# A nanobody against a Thiothrix ProQ/FinO family protein

A phenylalanine in a loop marked this site on a ProQ/FinO family protein from Thiothrix, alongside helices bearing both hydrophobic and positively charged side chains. The binder was a nanobody, numbered here sequentially rather than by an antibody scheme. All structures and outcomes came from prediction rather than experiment, and real binding may differ.

Target sequence: MNGFNVWLNFQPLALGIDKDLFKLVNDEQFPGGSKKVVQKVLKMHTRHGRYLAALVQGGERYQLEGVINGVVSEPERLWAAEKIKARQ

Starting nanobody: QVQLVESGGGLVQAGDSLRLSCAASGRTISNYPMGWFRQALGKEREFVAVISSSGDMTYYTDSVKGRFTISRDNAKNTVYLQMNSLKPEDTAVYYCARFDITVSTSNGTVRLRAYWGQGTQVTVSS

Structure prediction before any mutation:
């Protein structure tokens, strides 16, 4: 898993990933950053076309460090497919 | 390693417009959300705007909403901030930022960081 970047490769993220990201804000000294800004950045990431395409493919969900934690459910795959279609 | 250079700042009158540019070099910004922050004298750096990697989503702090527009040109590796209807309270050093979430290859440590430019001064006189 070293060198694997779940975020940059738009892999499906574990449920509750926002709580993990909030811990990083407090630990990393992120000037001007706030939980609200991090929430918006996460939303932008999870609404990206590449992320939606990864949800449609399905498979494993990952924690930021690359540990598998969960799977993409069938309703989530269908939701993502509809989101991609609505943007066209 | 990414290098960010802001430009376009200056001294203007209230009500004027300015366009800030942030040129990135060394690394592409095309896969990253990009943002603008500002820091007034004696205050903490505060969020102004953020744009998604594709440019299709934006978010603004309330005080600039409707007046400022963030945009990007990924082919030119550049981010812009169009500032209209400037007010004296917009006076600050404006910083461009690239948001990264990275995993260290040696120990799997995850970090949230921003890479910053040097800043460009915007001064709005009444």
């Amino acid at each position: 898993m070293n060198g694997f970047n779940v975020w940059l490769n738009f892999q499906p993220l574990a449920l509750g990933i926002d709580k993990d990201l909030f811990k990083l804000v407090n630990d990393e000294q992120f000037p001007g950053g706030s939980k609200k800004v991090v929430q918006k950045v996460l939303k932008m990431h999870t609404r990206h076309g590449r992320y939606l395409a990864a949800l449609v493919q399905g498979g494993e969900r990952y924690q930021l460090e690359g540990v598998i934690n969960g799977v993409v459910s069938e309703p989530e795959r269908l939701w993502a497919a509809e989101k991609i279609k609505a943007r066209q | 390693q990414v290098q960010l250079v802001e430009s376009g700042g200056g001294l203007v009158q209230a009500g004027d417009s300015l366009r800030l540019s942030c040129a990135a070099s060394g690394r592409t910004i095309s896969n990253y959300p990009m943002g603008w922050f500002r820091q007034a004298l004696g205050k903490e750096r505060e969020f102004v705007a953020v744009i998604s990697s594709s440019g299709d989503m934006t978010y603004y702090t309330d005080s600039v909403k409707g007046r400022f527009t963030i945009s990007r040109d990924n082919a030119k590796n550049t981010v812009y901030l169009q500032m209209n209807s400037l007010k004296p309270e917009d006076t600050a050093v404006y910083y461009c930022a690239r948001f990264d979430i990275t995993v260290s290859t040696s120990n799997g440590t995850v970090r949230l960081r921003a890479y910053w430019g040097q800043g460009t001064q915007v001064t709005v006189s009444s």

At the start, the nanobody's CDR3 lay against target Phe30, Trp7, Leu21 and Leu24. CDR2 covered the target helix bearing Lys40 and Met44, while framework aromatics met target Pro31, Gly32 and Val37. Mutations always refer to the binder, and each variant was compared with the parent sequence, the best design up to that point.

## Pro33Ala + Val50Asp

Pro33Ala + Val50Asp was a far poorer predicted binder. In the parent sequence, CDR1 Pro33 grazed target Val41 and CDR2 Val50 rested on target Met44. The variant could not be placed with confidence. Burying a carboxylate against methionine would be costly, although the alanine may also have contributed.

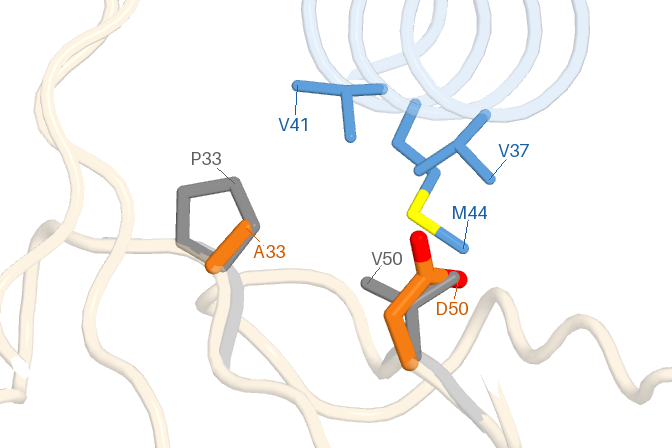
Val50Asp and Pro33Ala are overlaid on the parent pose near target Val37, Val41 and Met44, with old side chains gray, new ones orange and target residues blue. In every panel, a dashed line is a polar contact in that particular model; a bond that most other predictions lack is treated as absent in the text.

## Ala114Leu

Ala114Leu was predicted to bind more tightly and became the parent sequence. This CDR3 position touched target Phe30 both before and after, but leucine probably covered more of the ring. Nearby, framework Phe37 also reached target Phe30, and framework Arg45 gained a backbone hydrogen bond with target Gly32.

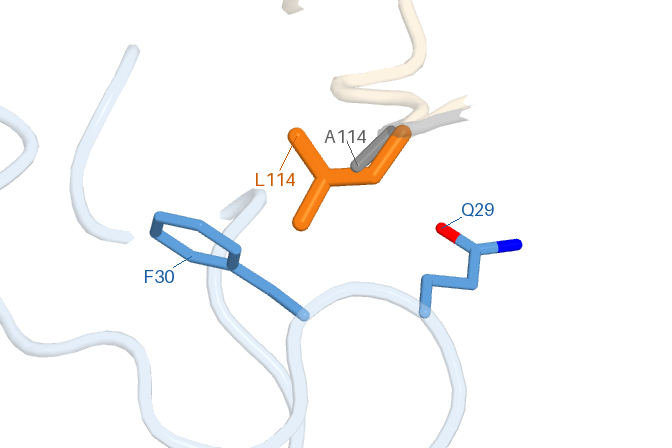
Ala114Leu is shown beside target Gln29 and Phe30.

## Val110Ala + Arg111Tyr + Leu112Trp

With Val110Ala + Arg111Tyr + Leu112Trp, predicted affinity was higher, and all three CDR3 mutations were carried forward. Leu112 had touched target Leu24 and Phe30. Tryptophan kept those partners, extended to Leu21, Val25, Val38 and Val41, and hydrogen-bonded to the backbone of target Leu21. An indole suits such a pocket, offering a broad nonpolar face and an NH donor.

Binder Ala110 gave up target Leu24 but stayed against Leu64 and Glu65, forming a backbone hydrogen bond to the latter. Position 111 remained peripheral, and binder Arg45 lost its hydrogen bond. This variant alone could not apportion the credit.

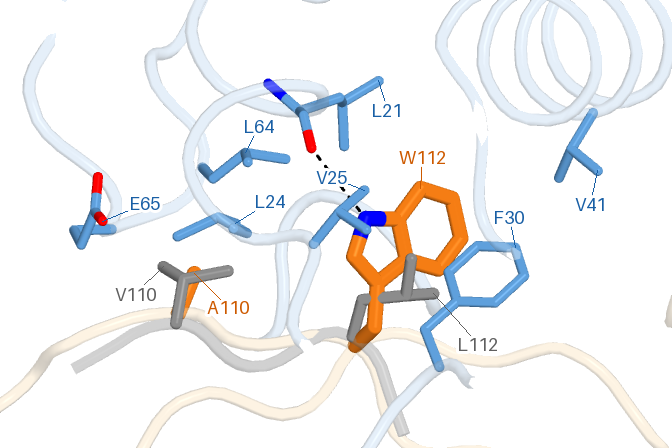
Leu112Trp and Val110Ala are shown among target Leu21, Leu24, Val25, Phe30, Val41, Leu64 and Glu65.

## Pro33Met + Ala110Lys + Tyr111Lys

Pro33Met + Ala110Lys + Tyr111Lys underperformed heavily in silico. Methionine reached target Val41, Met44 and His45 more fully than proline had, while Lys111 only brushed target Leu24. Lys110 traded the backbone hydrogen bond to target Glu65 for a salt bridge. Meanwhile, binder Ile101 lost its backbone hydrogen bond to target Asn5 and its contact with Leu21, so the new interactions may have come at the cost of CDR3's fit.

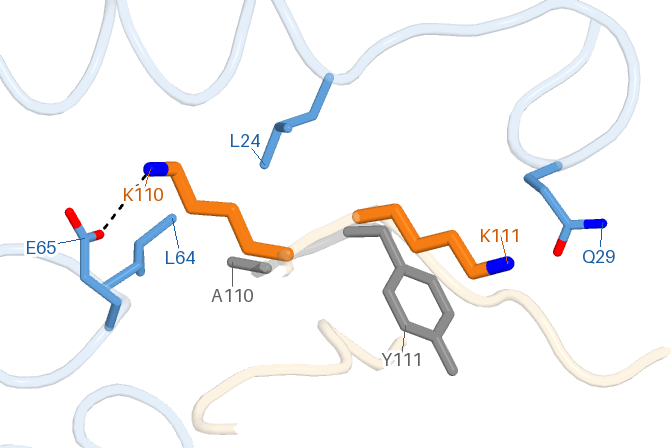
Ala110Lys and Tyr111Lys are shown near target Leu24, Gln29, Leu64 and Glu65.

## Ile101Val + Ala110Leu

Ile101Val + Ala110Leu was expected to hurt considerably. Valine retained target Trp7 and Leu21 and added Leu64, while Leu110 picked up target Leu24. However, the backbone hydrogen bonds from these CDR3 positions to target Asn5 and Glu65 both disappeared. Side chains can alter such bonds by repositioning a loop, and the extra hydrophobic contact apparently did not compensate.

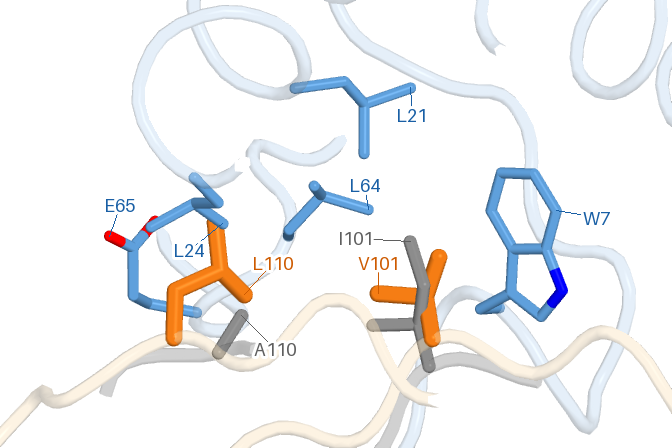
Ile101Val and Ala110Leu are shown with target Trp7, Leu21, Leu24, Leu64 and Glu65.

## Met57Ile + Tyr59Arg

Predicted affinity fell sharply with Met57Ile + Tyr59Arg. In CDR2, Met57 had lain along target Lys43, Met44 and Arg47, and Tyr59 along Lys36, Val37 and Lys40. No reliable pose emerged for the variant. Lysine and arginine have nonpolar stems that neutral side chains can lean on, whereas an incoming arginine may have been repelled by their charged tips. The branched isoleucine could also have fitted poorly.

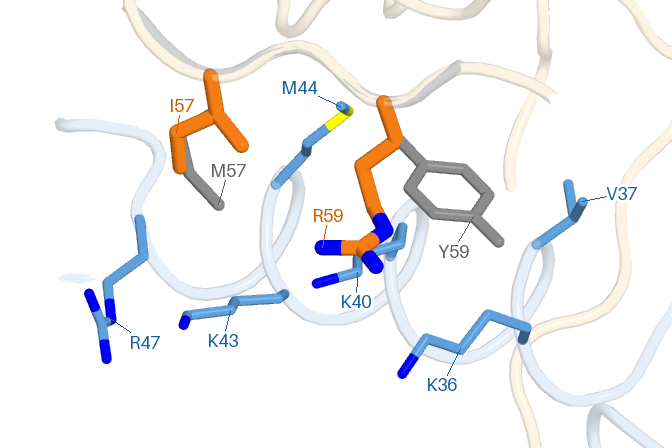
Tyr59Arg and Met57Ile are overlaid on the parent pose beside target Lys36, Val37, Lys40, Lys43, Met44 and Arg47.

## Asn31Ser + Tyr32Ile + Val103Pro

Asn31Ser + Tyr32Ile + Val103Pro was predicted to bind much more weakly. In CDR1, the shorter Ser31 lost asparagine's hydrogen bond to target His48, and Ile32 kept no steady contact where tyrosine had met target Leu8. Pro103 moved closer to target Asn5, but may have constrained CDR3. Either the CDR1 losses or that constraint could explain the result.

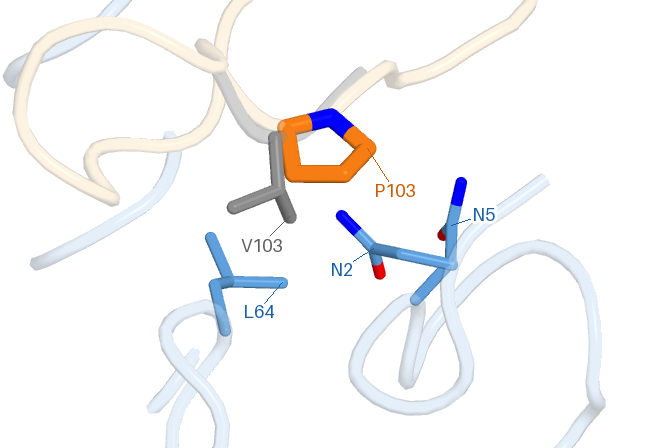
Val103Pro is shown near target Asn2, Asn5 and Leu64.

## Ile51Lys + Thr109Ile

Ile51Lys + Thr109Ile proved a much poorer predicted binder. Position 51 in CDR2 only skimmed target Met44 in either form, and position 109 in CDR3 lost a faint contact with target Glu65. Those local changes explained little. Elsewhere, despite some new contacts, binder Tyr32 left target Leu8 and binder Ile101 lost target Asn5 and Leu21. Position 51 usually faces into a nanobody's core, so lysine may have disturbed the loops indirectly.

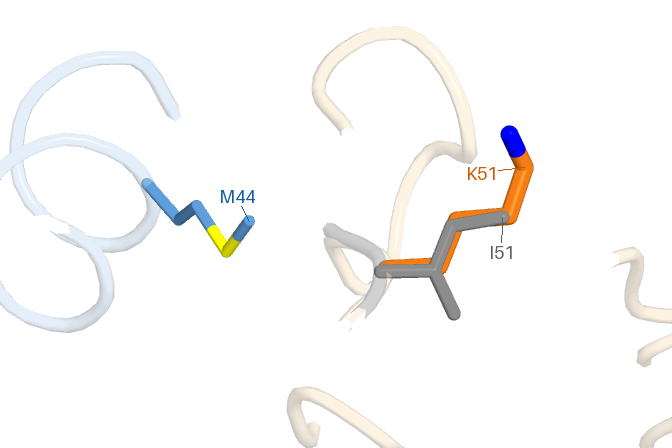
Ile51Lys is shown near target Met44.

## Val50Trp + Phe99Tyr

Val50Trp + Phe99Tyr was expected to hurt badly. Binder Val50 had sat against target Met44, and CDR3 Phe99 against target Phe30 and Val41. The variant had no dependable pose. Tryptophan may have been too large, or tyrosine's hydroxyl unwelcome in nonpolar surroundings.

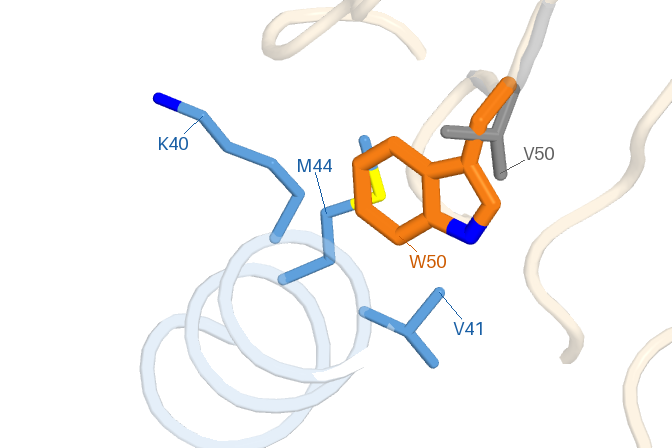
Val50Trp is overlaid on the parent pose near target Lys40, Val41 and Met44.

## Pro33Ile + Thr102His

Pro33Ile + Thr102His outperformed the parent sequence in silico and replaced it. Where proline had grazed target Val41 and Met44, isoleucine nestled against both and reached His45, plausibly filling spare room. Methionine had made the same contacts earlier, but with different accompanying mutations. CDR3 position 102 stayed at the fringe of target Asn5. Framework Phe37 and Phe47 gained target Pro31 and Gly32, respectively, while binder Trp112 lost target Val38.

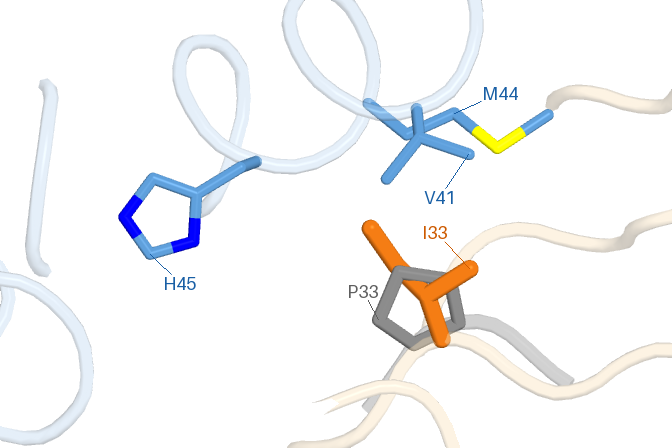
Pro33Ile is shown against target Val41, Met44 and His45.

## Ile33Asp + Ser52Ile + His102Ser

For Ile33Asp + Ser52Ile + His102Ser, predicted affinity was far lower. Aspartate surrendered isoleucine's close fit against target Val41, Met44 and His45, as might be expected of a charge on a largely nonpolar patch. CDR2 Ile52 kept target Met44 and added His48, while Ser102 remained marginal. The pose shifted, forming some new contacts but breaking the hydrogen bond between binder Asn31 and target His48.

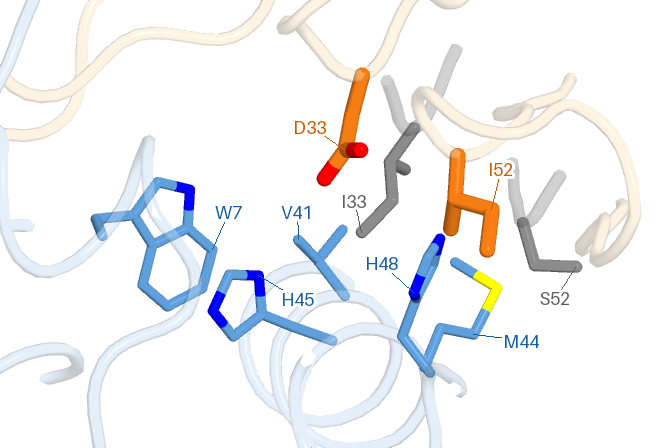
Ile33Asp and Ser52Ile are shown with target Trp7, Val41, Met44, His45 and His48.

## Asp56Trp + Trp112Tyr + Arg113Leu

Asp56Trp + Trp112Tyr + Arg113Leu fell far behind the parent sequence in silico. Binder Asp56 and Arg113 had only lightly touched target Arg87 and Gln29, respectively, whereas Trp112 had occupied the hydrophobic pocket. Tyrosine's different shape and donor position made it a natural suspect, but the variant could not be confidently docked and the cause remained open.

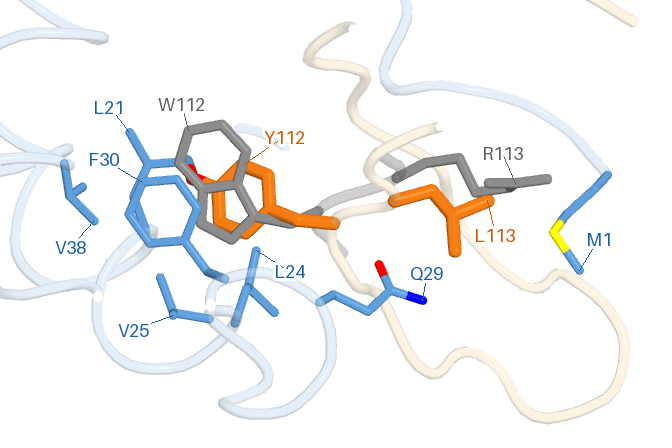
Trp112Tyr and Arg113Leu are overlaid on the parent pose near target Leu21, Leu24, Val25, Gln29, Phe30 and Val38.

## Ile33Trp + Tyr59Arg + Val103Glu

Ile33Trp + Tyr59Arg + Val103Glu was predicted to bind far more weakly. As in the earlier variant with Arg59, no trustworthy pose was found, consistent with repulsion from target Lys36 and Lys40. Tryptophan may also have crowded target Val41 and Met44, where isoleucine had fitted. The replaced Val103 had made only glancing contacts.

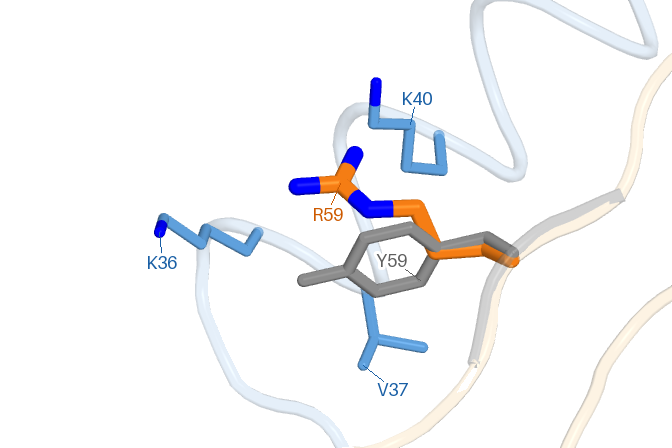
Tyr59Arg is overlaid on the parent pose beside target Lys36, Val37 and Lys40.

## Trp112Met

Trp112Met was a poorer predicted binder. Methionine kept target Phe30 and Val41 but lost Leu21, Leu24, Val25 and the hydrogen bond to the Leu21 backbone. Elsewhere, binder Ser53 replaced Asn31 as the partner of target His48. This single mutation suggested that hydrophobicity alone was insufficient, and that tryptophan's size, its NH or both mattered.

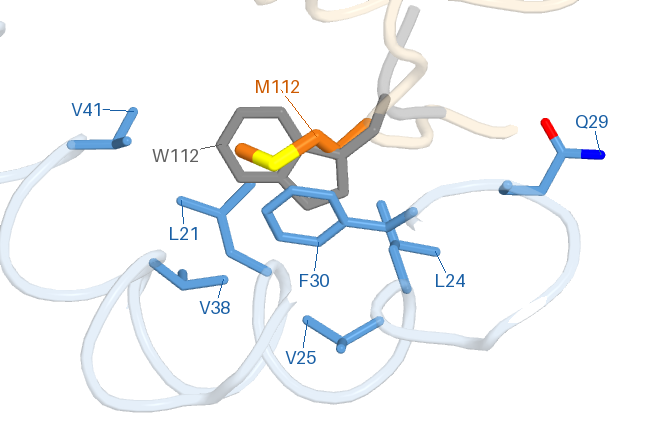
Trp112Met is shown among target Leu21, Leu24, Val25, Phe30, Val38 and Val41.

## His102Thr

His102Thr left predicted affinity essentially unchanged, and the parent sequence was retained. Both side chains only skirted target Asn5. Because this reversion kept binder Ile33, it pointed to Pro33Ile as the source of that pair's earlier gain.

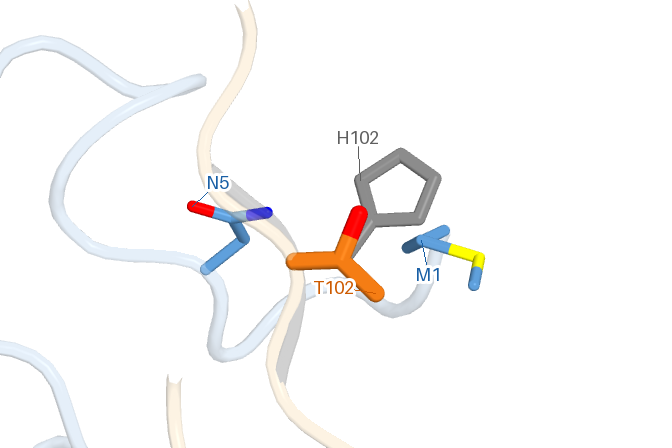
His102Thr is shown near target Met1 and Asn5.

## Ile101Leu

Ile101Leu performed about as well as the parent sequence in silico and was not adopted. Leucine exchanged target Leu21 for Leu64 while keeping Trp7 and the backbone hydrogen bond to Asn5. That bond had been lost in several much weaker variants, suggesting that it marked a well-seated loop.

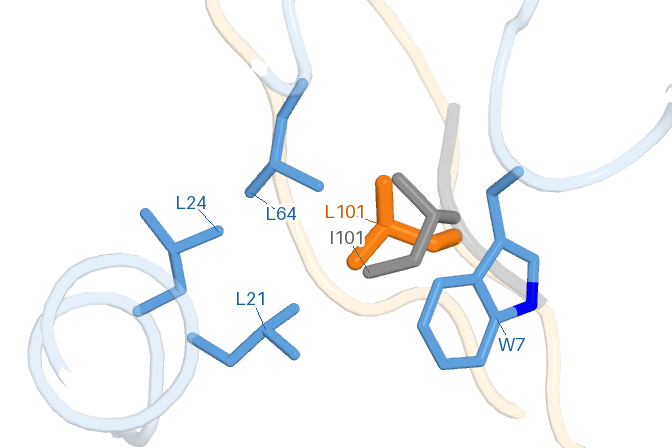
Ile101Leu is shown with target Trp7, Leu21, Leu24 and Leu64.

## The resulting design

The best design carried Pro33Ile + Thr102His + Val110Ala + Arg111Tyr + Leu112Trp + Ala114Leu. It was a far better predicted binder than the starting nanobody, with a confidently modelled interface.

Final nanobody: QVQLVESGGGLVQAGDSLRLSCAASGRTISNYIMGWFRQALGKEREFVAVISSSGDMTYYTDSVKGRFTISRDNAKNTVYLQMNSLKPEDTAVYYCARFDIHVSTSNGTAYWRLYWGQGTQVTVSS

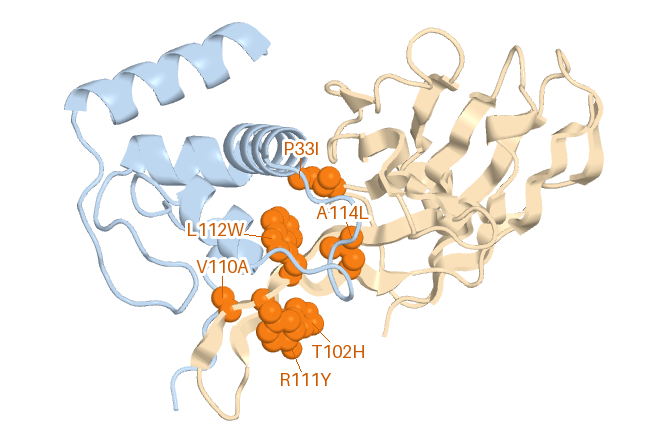
The whole final complex is shown with the target pale blue, the binder pale orange and side chains that differ from the start as orange spheres.

## What this target wants from a binder

The predictions favored close hydrophobic fit around target Phe30 and the neighbouring helices. The clearest preferences were binder Trp112 in the pocket lined by target Leu21, Leu24, Val25, Phe30 and Val41, binder Leu114 against target Phe30, and binder Ile33 against target Val41, Met44 and His45. Position 101 accepted isoleucine or leucine with its backbone bonded to target Asn5, and position 102 accepted histidine or threonine.

Evidence from combined mutations was less certain. It favored keeping binder Val50 and Phe99 on the nonpolar surface, neutral Met57 and Tyr59 along the basic helix, Asn31 and Tyr32 beside target His48 and Leu8, and a small residue at 110. The predictions argued against aspartate or tryptophan at binder positions 33 and 50, arginine at 59, and added contacts that came at the expense of CDR3's backbone hydrogen bonds.